User: A leucine on a strand of my target, a putative bacterial pterin-4-alpha-carbinolamine dehydratase, lies where a nanobody's CDR2 and CDR3 meet.

Target: MSLADHKCIPCRGGVPPLPADRTQNLLQELGRGWALNAQGHLERLYTFKDFAQSLAFANKVGAVAEAEGHHPDLYVAWGKCTVEIWTHKINGLTESDFYLAAKADREFEPFRAGA

Starting nanobody: EVQLVESGGGVVQPGGSLRLSCAASGFTLSNYAMYWYRQAAGIERELIAAIYTRGTTAYVDSVKGRFTISRDNSENTMYLQMNSLRAEDTGLYYCARSRSRRRVSYQPGENIWGQGTLVTVSS

Folding the sequences together gives this model.
């Protein structure tokens, strides 16, 4: 079962953040393009040929986030979309952050293939 | 030049405590993700704790609740407080800085390393 096939579970608080070794394993499974930023949040930069495509991708990721009840920060610029994911309530990472990251990667595939 | 110098290792009995220090020079410690790793004989270095730029910390399960990573930005120094030490905690302890300010990973090749300080837990 791939990471993108799992359902995100919104954090209500009281859930411990992922241990660092589990985070390391999930990062390896998630694959290239994703890394932690200096704040310890999941982050990936996606690139596109123009602003319209970067905005269209951001909207697809937004729709996934709404359906899953788990939301990223999205930074859209001409030809770029940065997706940043963490679980705010615990100020850390949960498995749902990785599930959302994998779903964002899945939403990106039509943009890569259509280029 | 970027340097990391660990200190505070030594011999301690099981159940004892040690505090390791990592003095940083050539960069501002709080601008980077910082890590503690350890290496037991015959094993690859393993991540044990991380502290991120805004102070969030992460631990592996084997040390959670016993070890505390912290930093003192005015001294440009990172610490590892180790309590309830066990024989399996014996090893060479390294502090590490992420190579990049923006993208970090737990992969050892993406770090800048100190020399290490030895911790021995034995009766």
């Amino acid at each position: 079962m791939s990471l993108a096939d799992h359902k995100c579970i919104p954090c209500r608080g009281g859930v411990p953040p992922l241990p660092a070794d589990r985070t390391q394993n999930l990062l390896q499974e998630l694959g290239r393009g994703w890394a932690l930023n200096a704040q310890g949040h999941l982050e990936r930069l996606y690139t596109f040929k123009d602003f319209a495509q970067s905005l269209a991708f951001a909207n697809k990721v937004g729709a996934v986030a709404e359906a899953e009840g788990h939301h990223p920060d999205l930074y859209v610029a001409w030809g770029k979309c940065t997706v940043e994911i963490w679980t705010h309530k615990i100020n850390g990472l949960t498995e749902s952050d990785f599930y959302l990251a994998a779903k964002a990667d899945r939403e990106f595939e039509p943009f890569r293939a259509g280029a | 030049e970027v340097q990391l110098v660990e200190s505070g290792g030594g011999v301690v009995q099981p159940g004892g405590s040690l505090r390791l220090s990592c003095a940083a020079s050539g960069f501002t410690l709080s601008n980077y993700a910082m890590y503690w790793y350890r290496q037991a004989a015959g094993i690859e270095r393993e991540l044990i704790a991380a502290i991120y730029t805004r102070g969030t910390t992460a631990y592996v399960d084997s040390v959670k609740g016993r070890f505390t990573i912290s930093r003192d930005n005015s001294e440009n120094t990172m610490y590892l407080q180790m309590n309830s030490l066990r024989a399996e905690d014996t090893g060479l302890y390294y502090c590490a800085r992420s190579r990049s300010r923006r993208r970090v990973s737990y992969q050892p090749g993406e770090n800048i390393w100190g020399q290490g300080t030895l911790v021995t837990v034995s009766s």

How do they fit together?

Model: The structures and binding effects here are all computed predictions, not laboratory measurements. Numbering runs sequentially along each chain, without an antibody scheme. That leucine is target Leu36, flanked by a helix bearing Ala20, Thr23 and Gln24 and a loop from Ala38 to Gly40. The nanobody's CDR2 covers the loop, while CDR3 pairs with the strand and reaches the helix.

User: What does Arg102→Leu in CDR3 do?

Model: It ranks worse than the start. The arginine only grazes target Leu36, Asn37, Ala38 and Glu43, and the variant has no reliable placement, so contacts do little to explain the loss.

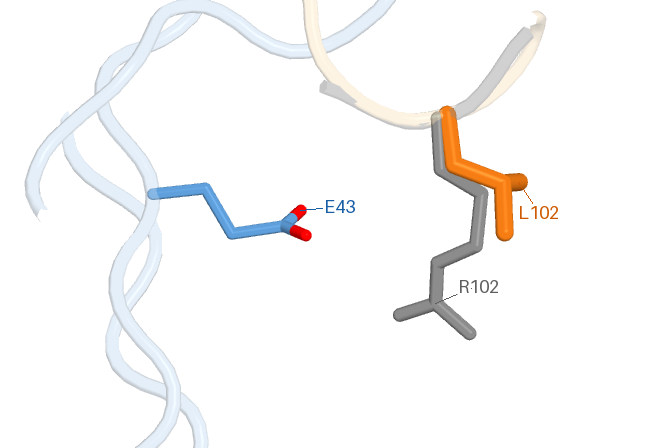
Arg102→Leu near target Glu43, with the old side chain gray, the new one orange and the target blue. Each close-up shows one of several predicted models, with close polar atoms joined by dashes; some don't hold up in repeat predictions, and the text doesn't count them.

User: And Tyr106→Ile, also in CDR3?

Model: This is expected to reduce affinity. The tyrosine rests against target Ala20, Thr23, Gln24 and Leu36, spanning helix and strand. Isoleucine may fit that space poorly, though its pose is uncertain.

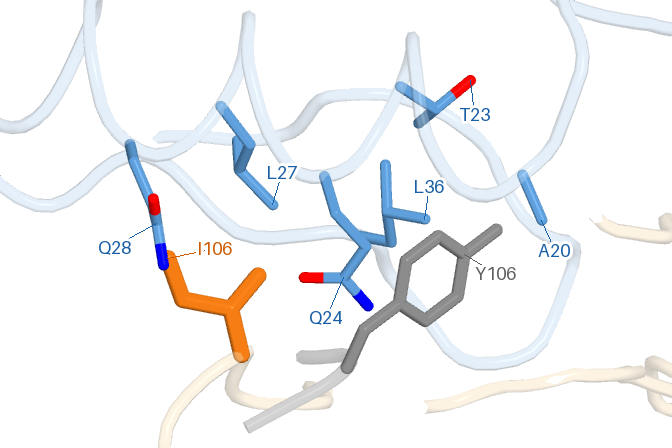
Tyr106→Ile beside target Ala20, Thr23, Gln24 and Leu36.

User: What about Thr53→Gly in CDR2?

Model: It ranks far lower. The threonine lies against target Ala38 and hydrogen-bonds to its backbone through both main chain and hydroxyl. Glycine removes the hydroxyl and adds flexibility, which may be why no clear pose emerges.

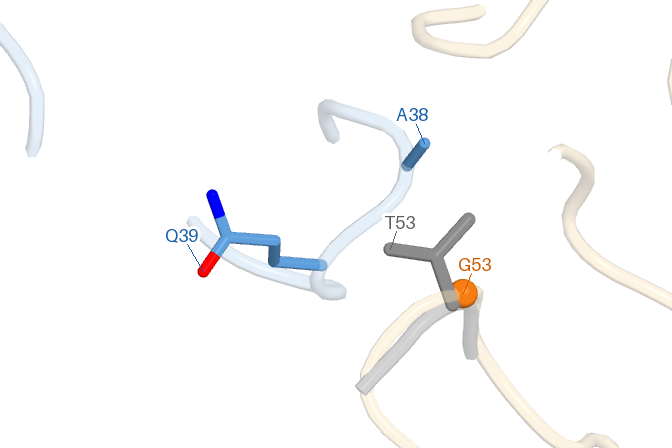
Thr53→Gly, overlaid on the earlier pose, with target Ala38 and Gln39.

User: How does Tyr52→Thr + Tyr106→Leu fare?

Model: The pair is predicted to bind far worse. In the start, CDR2's Tyr52 covers target Leu36, Ala38, Gln39 and Gly40, while Tyr106 meets the helix. With both rings gone the docking is unreliable, and this trial cannot apportion the blame.

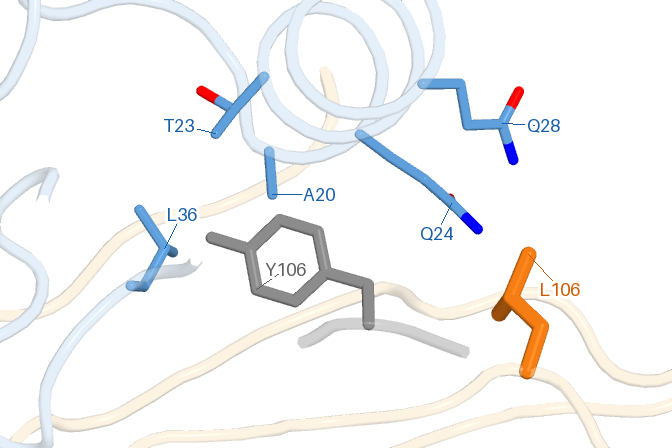
Tyr106→Leu, overlaid on the earlier pose, with target Thr23, Gln24 and Leu36.

User: And Tyr106→Asn?

Model: It ranks lower, with no dependable pose. A small polar amide probably cannot replace the ring's packing between the target helix and Leu36.

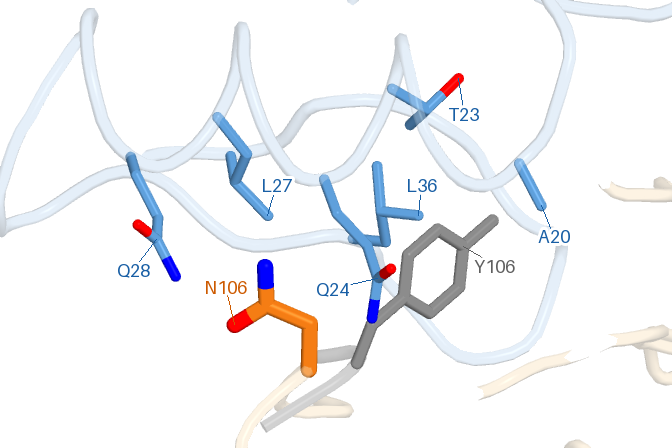
Tyr106→Asn among target Thr23, Gln24, Leu27 and Leu36.

User: What does Tyr52→Thr do alone?

Model: It is predicted to be strongly deleterious, enough by itself to account for the earlier pair's loss. The placement is unresolved, but threonine seems too short to cover the target loop.

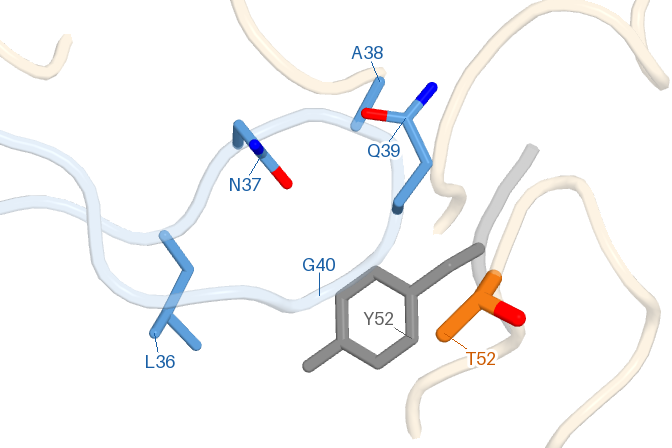
Tyr52→Thr facing target Leu36 through Gly40.

User: How about Tyr106→Thr?

Model: The variant is predicted to bind worse and cannot be placed with confidence. Threonine is short and branches near the backbone, so it may leave the space beside the target helix unfilled.

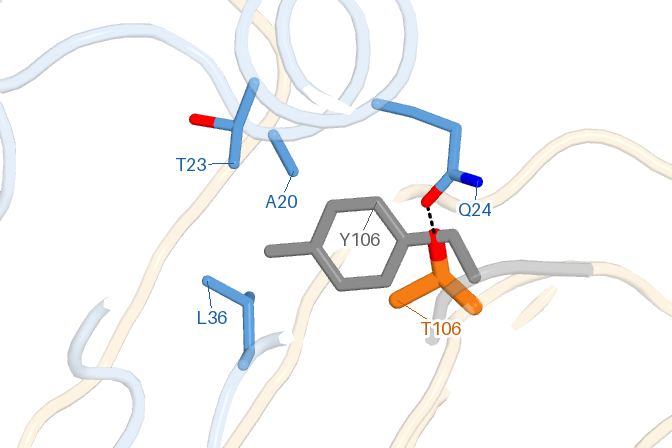
Tyr106→Thr with target Ala20, Thr23, Gln24 and Leu36.

User: And Tyr52→Ile?

Model: That ranks far worse, without a settled pose. Hydrophobicity alone apparently does not replace a flat ring lying across the target loop.

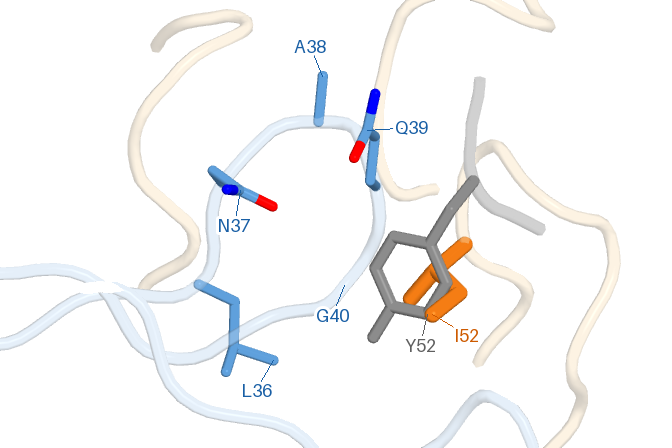
Tyr52→Ile beside target Leu36, Ala38, Gln39 and Gly40.

User: What about Tyr59→Ser + Arg103→Tyr, in CDR2 and CDR3?

Model: Together they are predicted to be neutral, so the start remains the current lead. Ser59 keeps the main-chain hydrogen bond with target Ala20, which needs no ring. Arg103 contacts target Ala35 and bonds to the Gly33 backbone, whereas Tyr103 lies against target Asn37 and Glu43, hydrogen-bonding to the latter. Binder Arg102 also gains a backbone bond with target Ala38. Gains and losses may cancel.

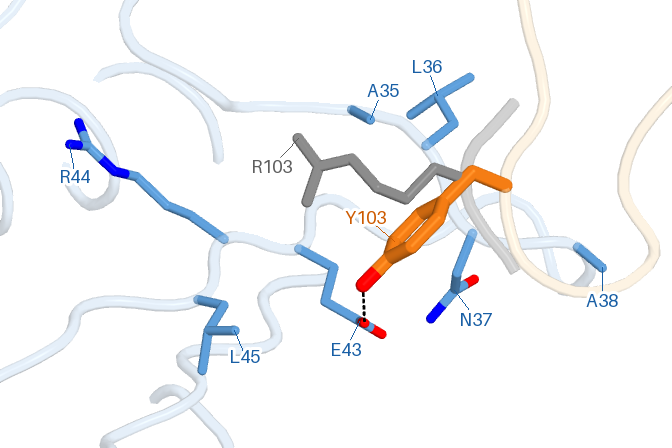
Arg103→Tyr with target Ala35, Asn37 and Glu43.

User: And Tyr52→Asn + Arg103→Leu?

Model: This is expected to reduce affinity sharply, and its geometry is uncertain. It removes both the ring on the target loop and the side chain that bonds to target Gly33, and either could matter.

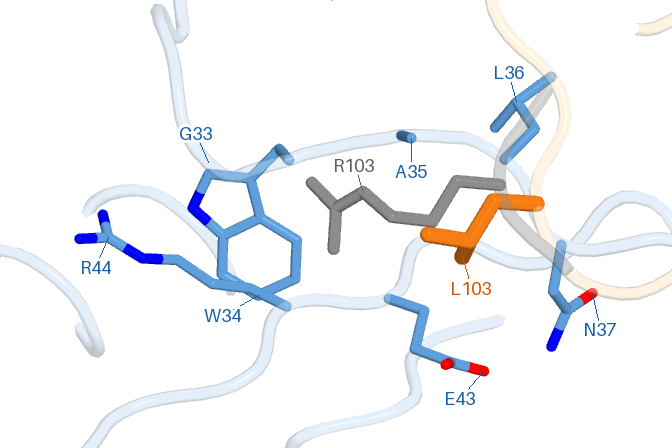
Arg103→Leu near target Gly33, Ala35 and Glu43.

User: What happens with Gln107→Ser in CDR3?

Model: It ranks about the same and is not kept. Glutamine only brushes target Gln24 and Gln28, and serine makes no lasting contact, suggesting a peripheral position. Binder Arg102 again gains a backbone bond with target Ala38, without evident benefit.

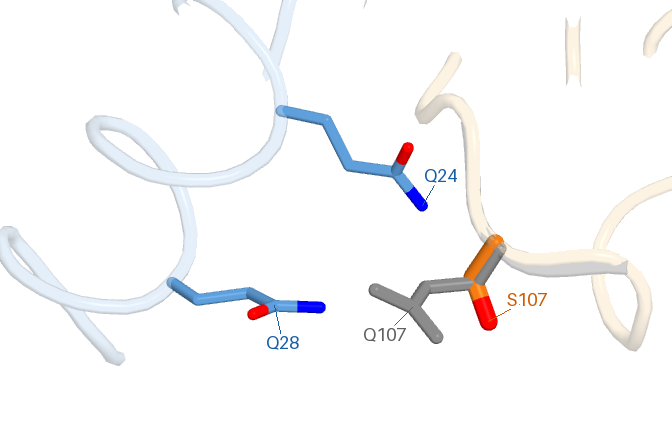
Gln107→Ser near target Gln24 and Gln28.

User: And Thr53→Val?

Model: It ranks far lower, with no trustworthy pose. Valine has nearly threonine's shape but a methyl in place of the hydroxyl. Taken with glycine, this points to the hydroxyl's bond to target Ala38 as the important feature.

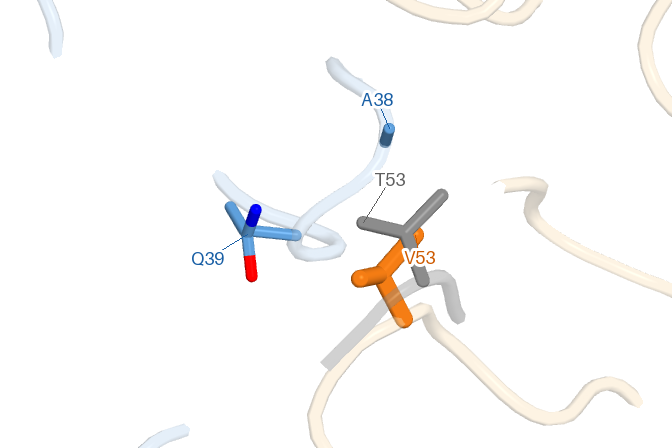
Thr53→Val beside target Ala38 and Gln39.

User: How does Tyr52→Asn + Tyr106→Asn do?

Model: Much worse binding is predicted, and the docking is unclear. Both rings around target Leu36 become small amides. Since Tyr106→Asn alone costs less, the substitution at Tyr52 probably adds to the damage.

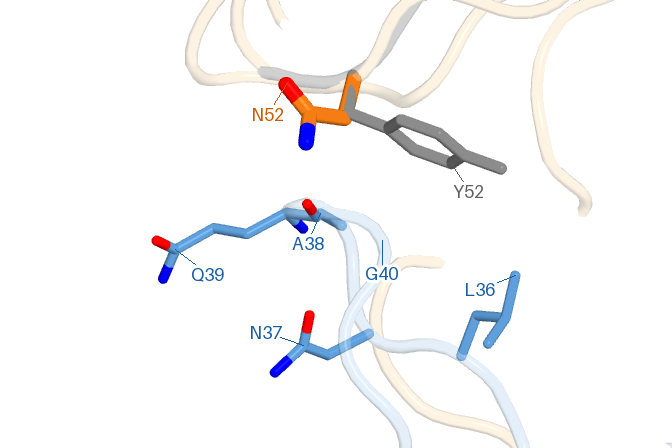
Tyr52→Asn, overlaid on the earlier pose, with target Leu36 through Gly40.

User: What about Arg103→Pro?

Model: It is predicted to be highly deleterious. Proline cannot reproduce arginine's bond to target Gly33, and it may distort the neighboring backbone pairing of binder Val104 with target Leu36. Without a firm pose, that remains an inference.

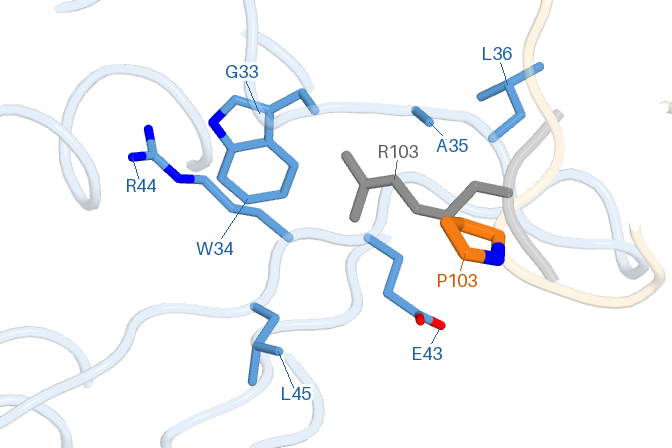
Arg103→Pro with target Gly33, Ala35 and Leu36.

User: And Tyr52→Arg?

Model: This ranks far worse and yields no convincing placement. Arginine has length, but its flexible, charged chain seems a poor stand-in for an aromatic face on the target loop.

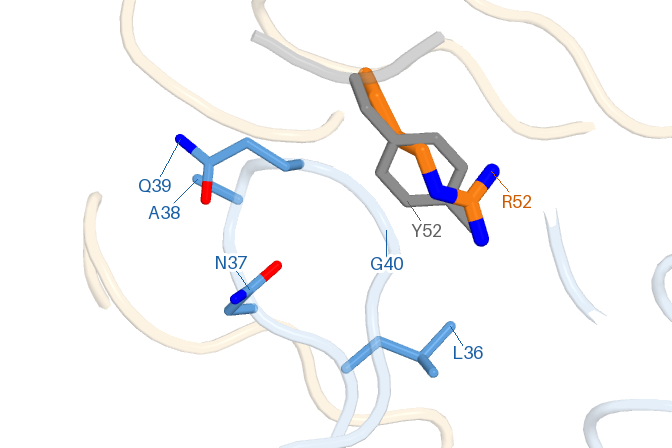
Tyr52→Arg facing target Leu36 through Gly40.

User: What does Arg102→Met do?

Model: It ranks lower, with an uncertain pose. Like leucine, methionine puts a hydrophobic group where arginine skims a partly polar surface near target Asn37 and Glu43. That might be unfavorable, but such faint contacts establish little.

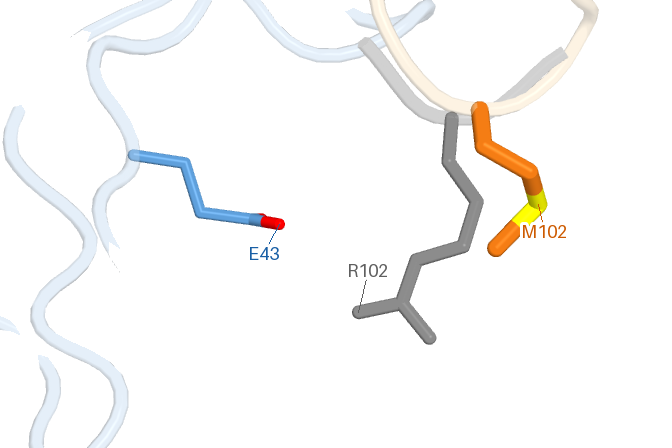
Arg102→Met near target Glu43.

User: And Thr53→Gly + Tyr106→Asn?

Model: The combination is expected to reduce affinity greatly. Each substitution is unfavorable alone, and together they remove the hydroxyl at target Ala38 and the ring against the helix, leaving no well-defined pose.

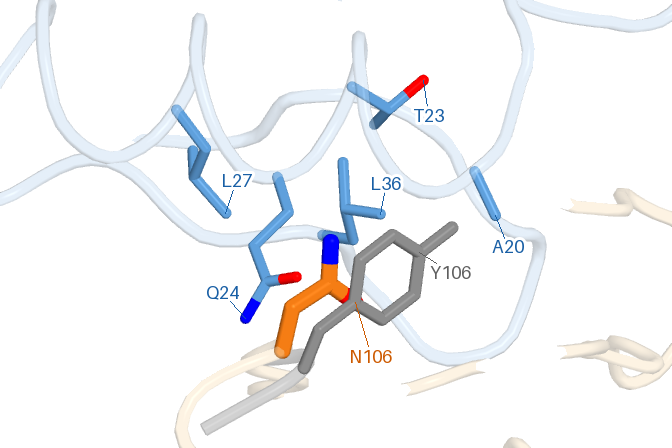
Tyr106→Asn with target Ala20, Thr23, Gln24 and Leu36.

User: What does Tyr106→Leu do alone?

Model: It is predicted to bind far better and becomes the current lead. Leucine keeps the contacts with target Thr23, Gln24 and Leu36, gives up Ala20 and reaches Leu27, while its backbone hydrogen-bonds to Gln24. Its forked, nonpolar tip plausibly nests against the target leucines better than bulky tyrosine does. Isoleucine and threonine branch closer to the backbone, and asparagine is similarly shaped but polar, which could explain their losses. The earlier pairing with Tyr52→Thr evidently masks this benefit.

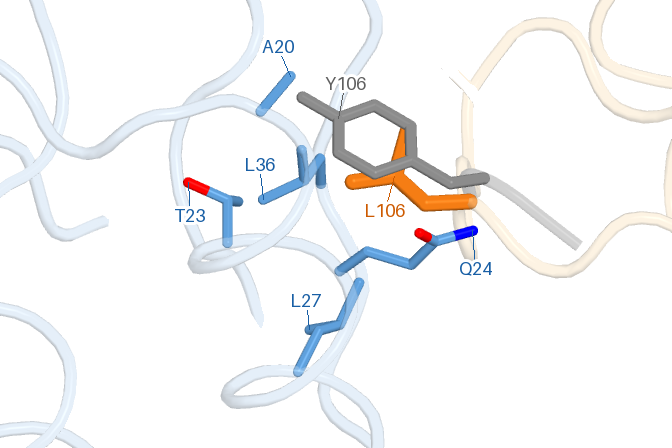
Tyr106→Leu among target Thr23, Gln24, Leu27 and Leu36.

User: And Arg102→Asn + Val104→Ile, in CDR3 of the current lead?

Model: The pair is expected to enhance affinity, and both substitutions are carried forward. Asn102, like arginine, only grazes target Leu36, Asn37 and Ala38. Ile104 keeps valine's backbone pairing and packing with target Leu36, and binder Arg103 gains a hydrogen bond to the target Arg32 backbone. Isoleucine may pack more fully while asparagine keeps its position polar, but neither can be credited separately.

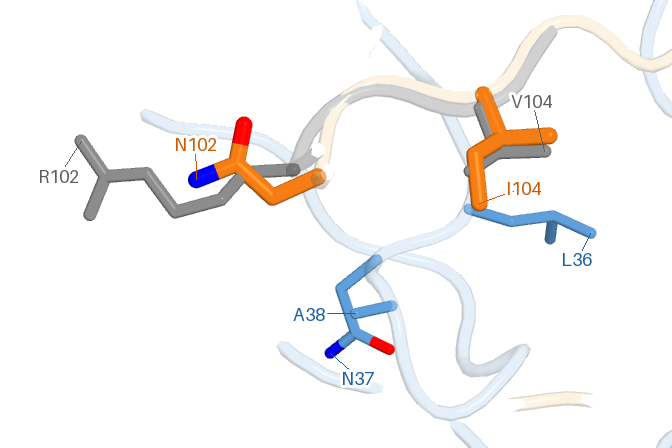
Arg102→Asn + Val104→Ile beside target Leu36, Asn37 and Ala38.

User: Which design ranks highest overall?

Model: The one carrying Arg102→Asn + Val104→Ile + Tyr106→Leu, which ranks far higher than the start and has a confidently predicted interface.

Final nanobody: EVQLVESGGGVVQPGGSLRLSCAASGFTLSNYAMYWYRQAAGIERELIAAIYTRGTTAYVDSVKGRFTISRDNSENTMYLQMNSLRAEDTGLYYCARSRSRNRISLQPGENIWGQGTLVTVSS

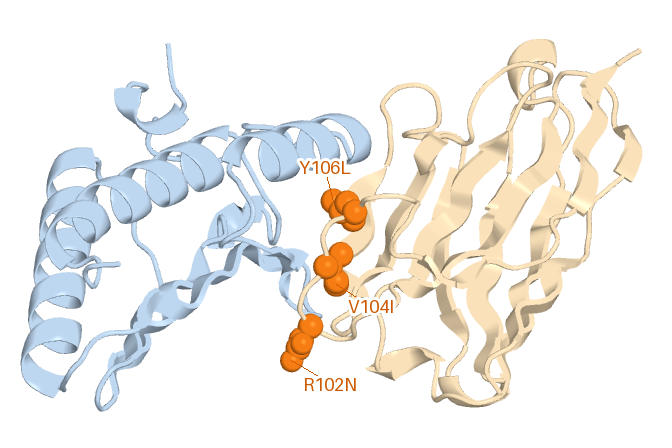
The final complex, with the target pale blue, the binder pale orange and side chains that differ from the start as orange spheres.

User: What does this target want from a binder?

Model: The predictions favor nonpolar packing around target Leu36, framed by hydrogen bonds to the target backbone. In the binder, that means Tyr52's ring across the loop, Thr53's hydroxyl at target Ala38, valine or isoleucine at 104 pairing with the strand, and leucine at 106 reaching target Leu27.

Binder position 102 appears to prefer a polar residue, and Arg103 supplies a bond to the target backbone, although tyrosine there is tolerated alongside Ser59. The side chains at 59 and 107 seem less demanding.

The predictions disfavor replacing Tyr52 or Thr53, and they argue against leucine or methionine at 102, proline at 103, and small polar or beta-branched side chains at 106.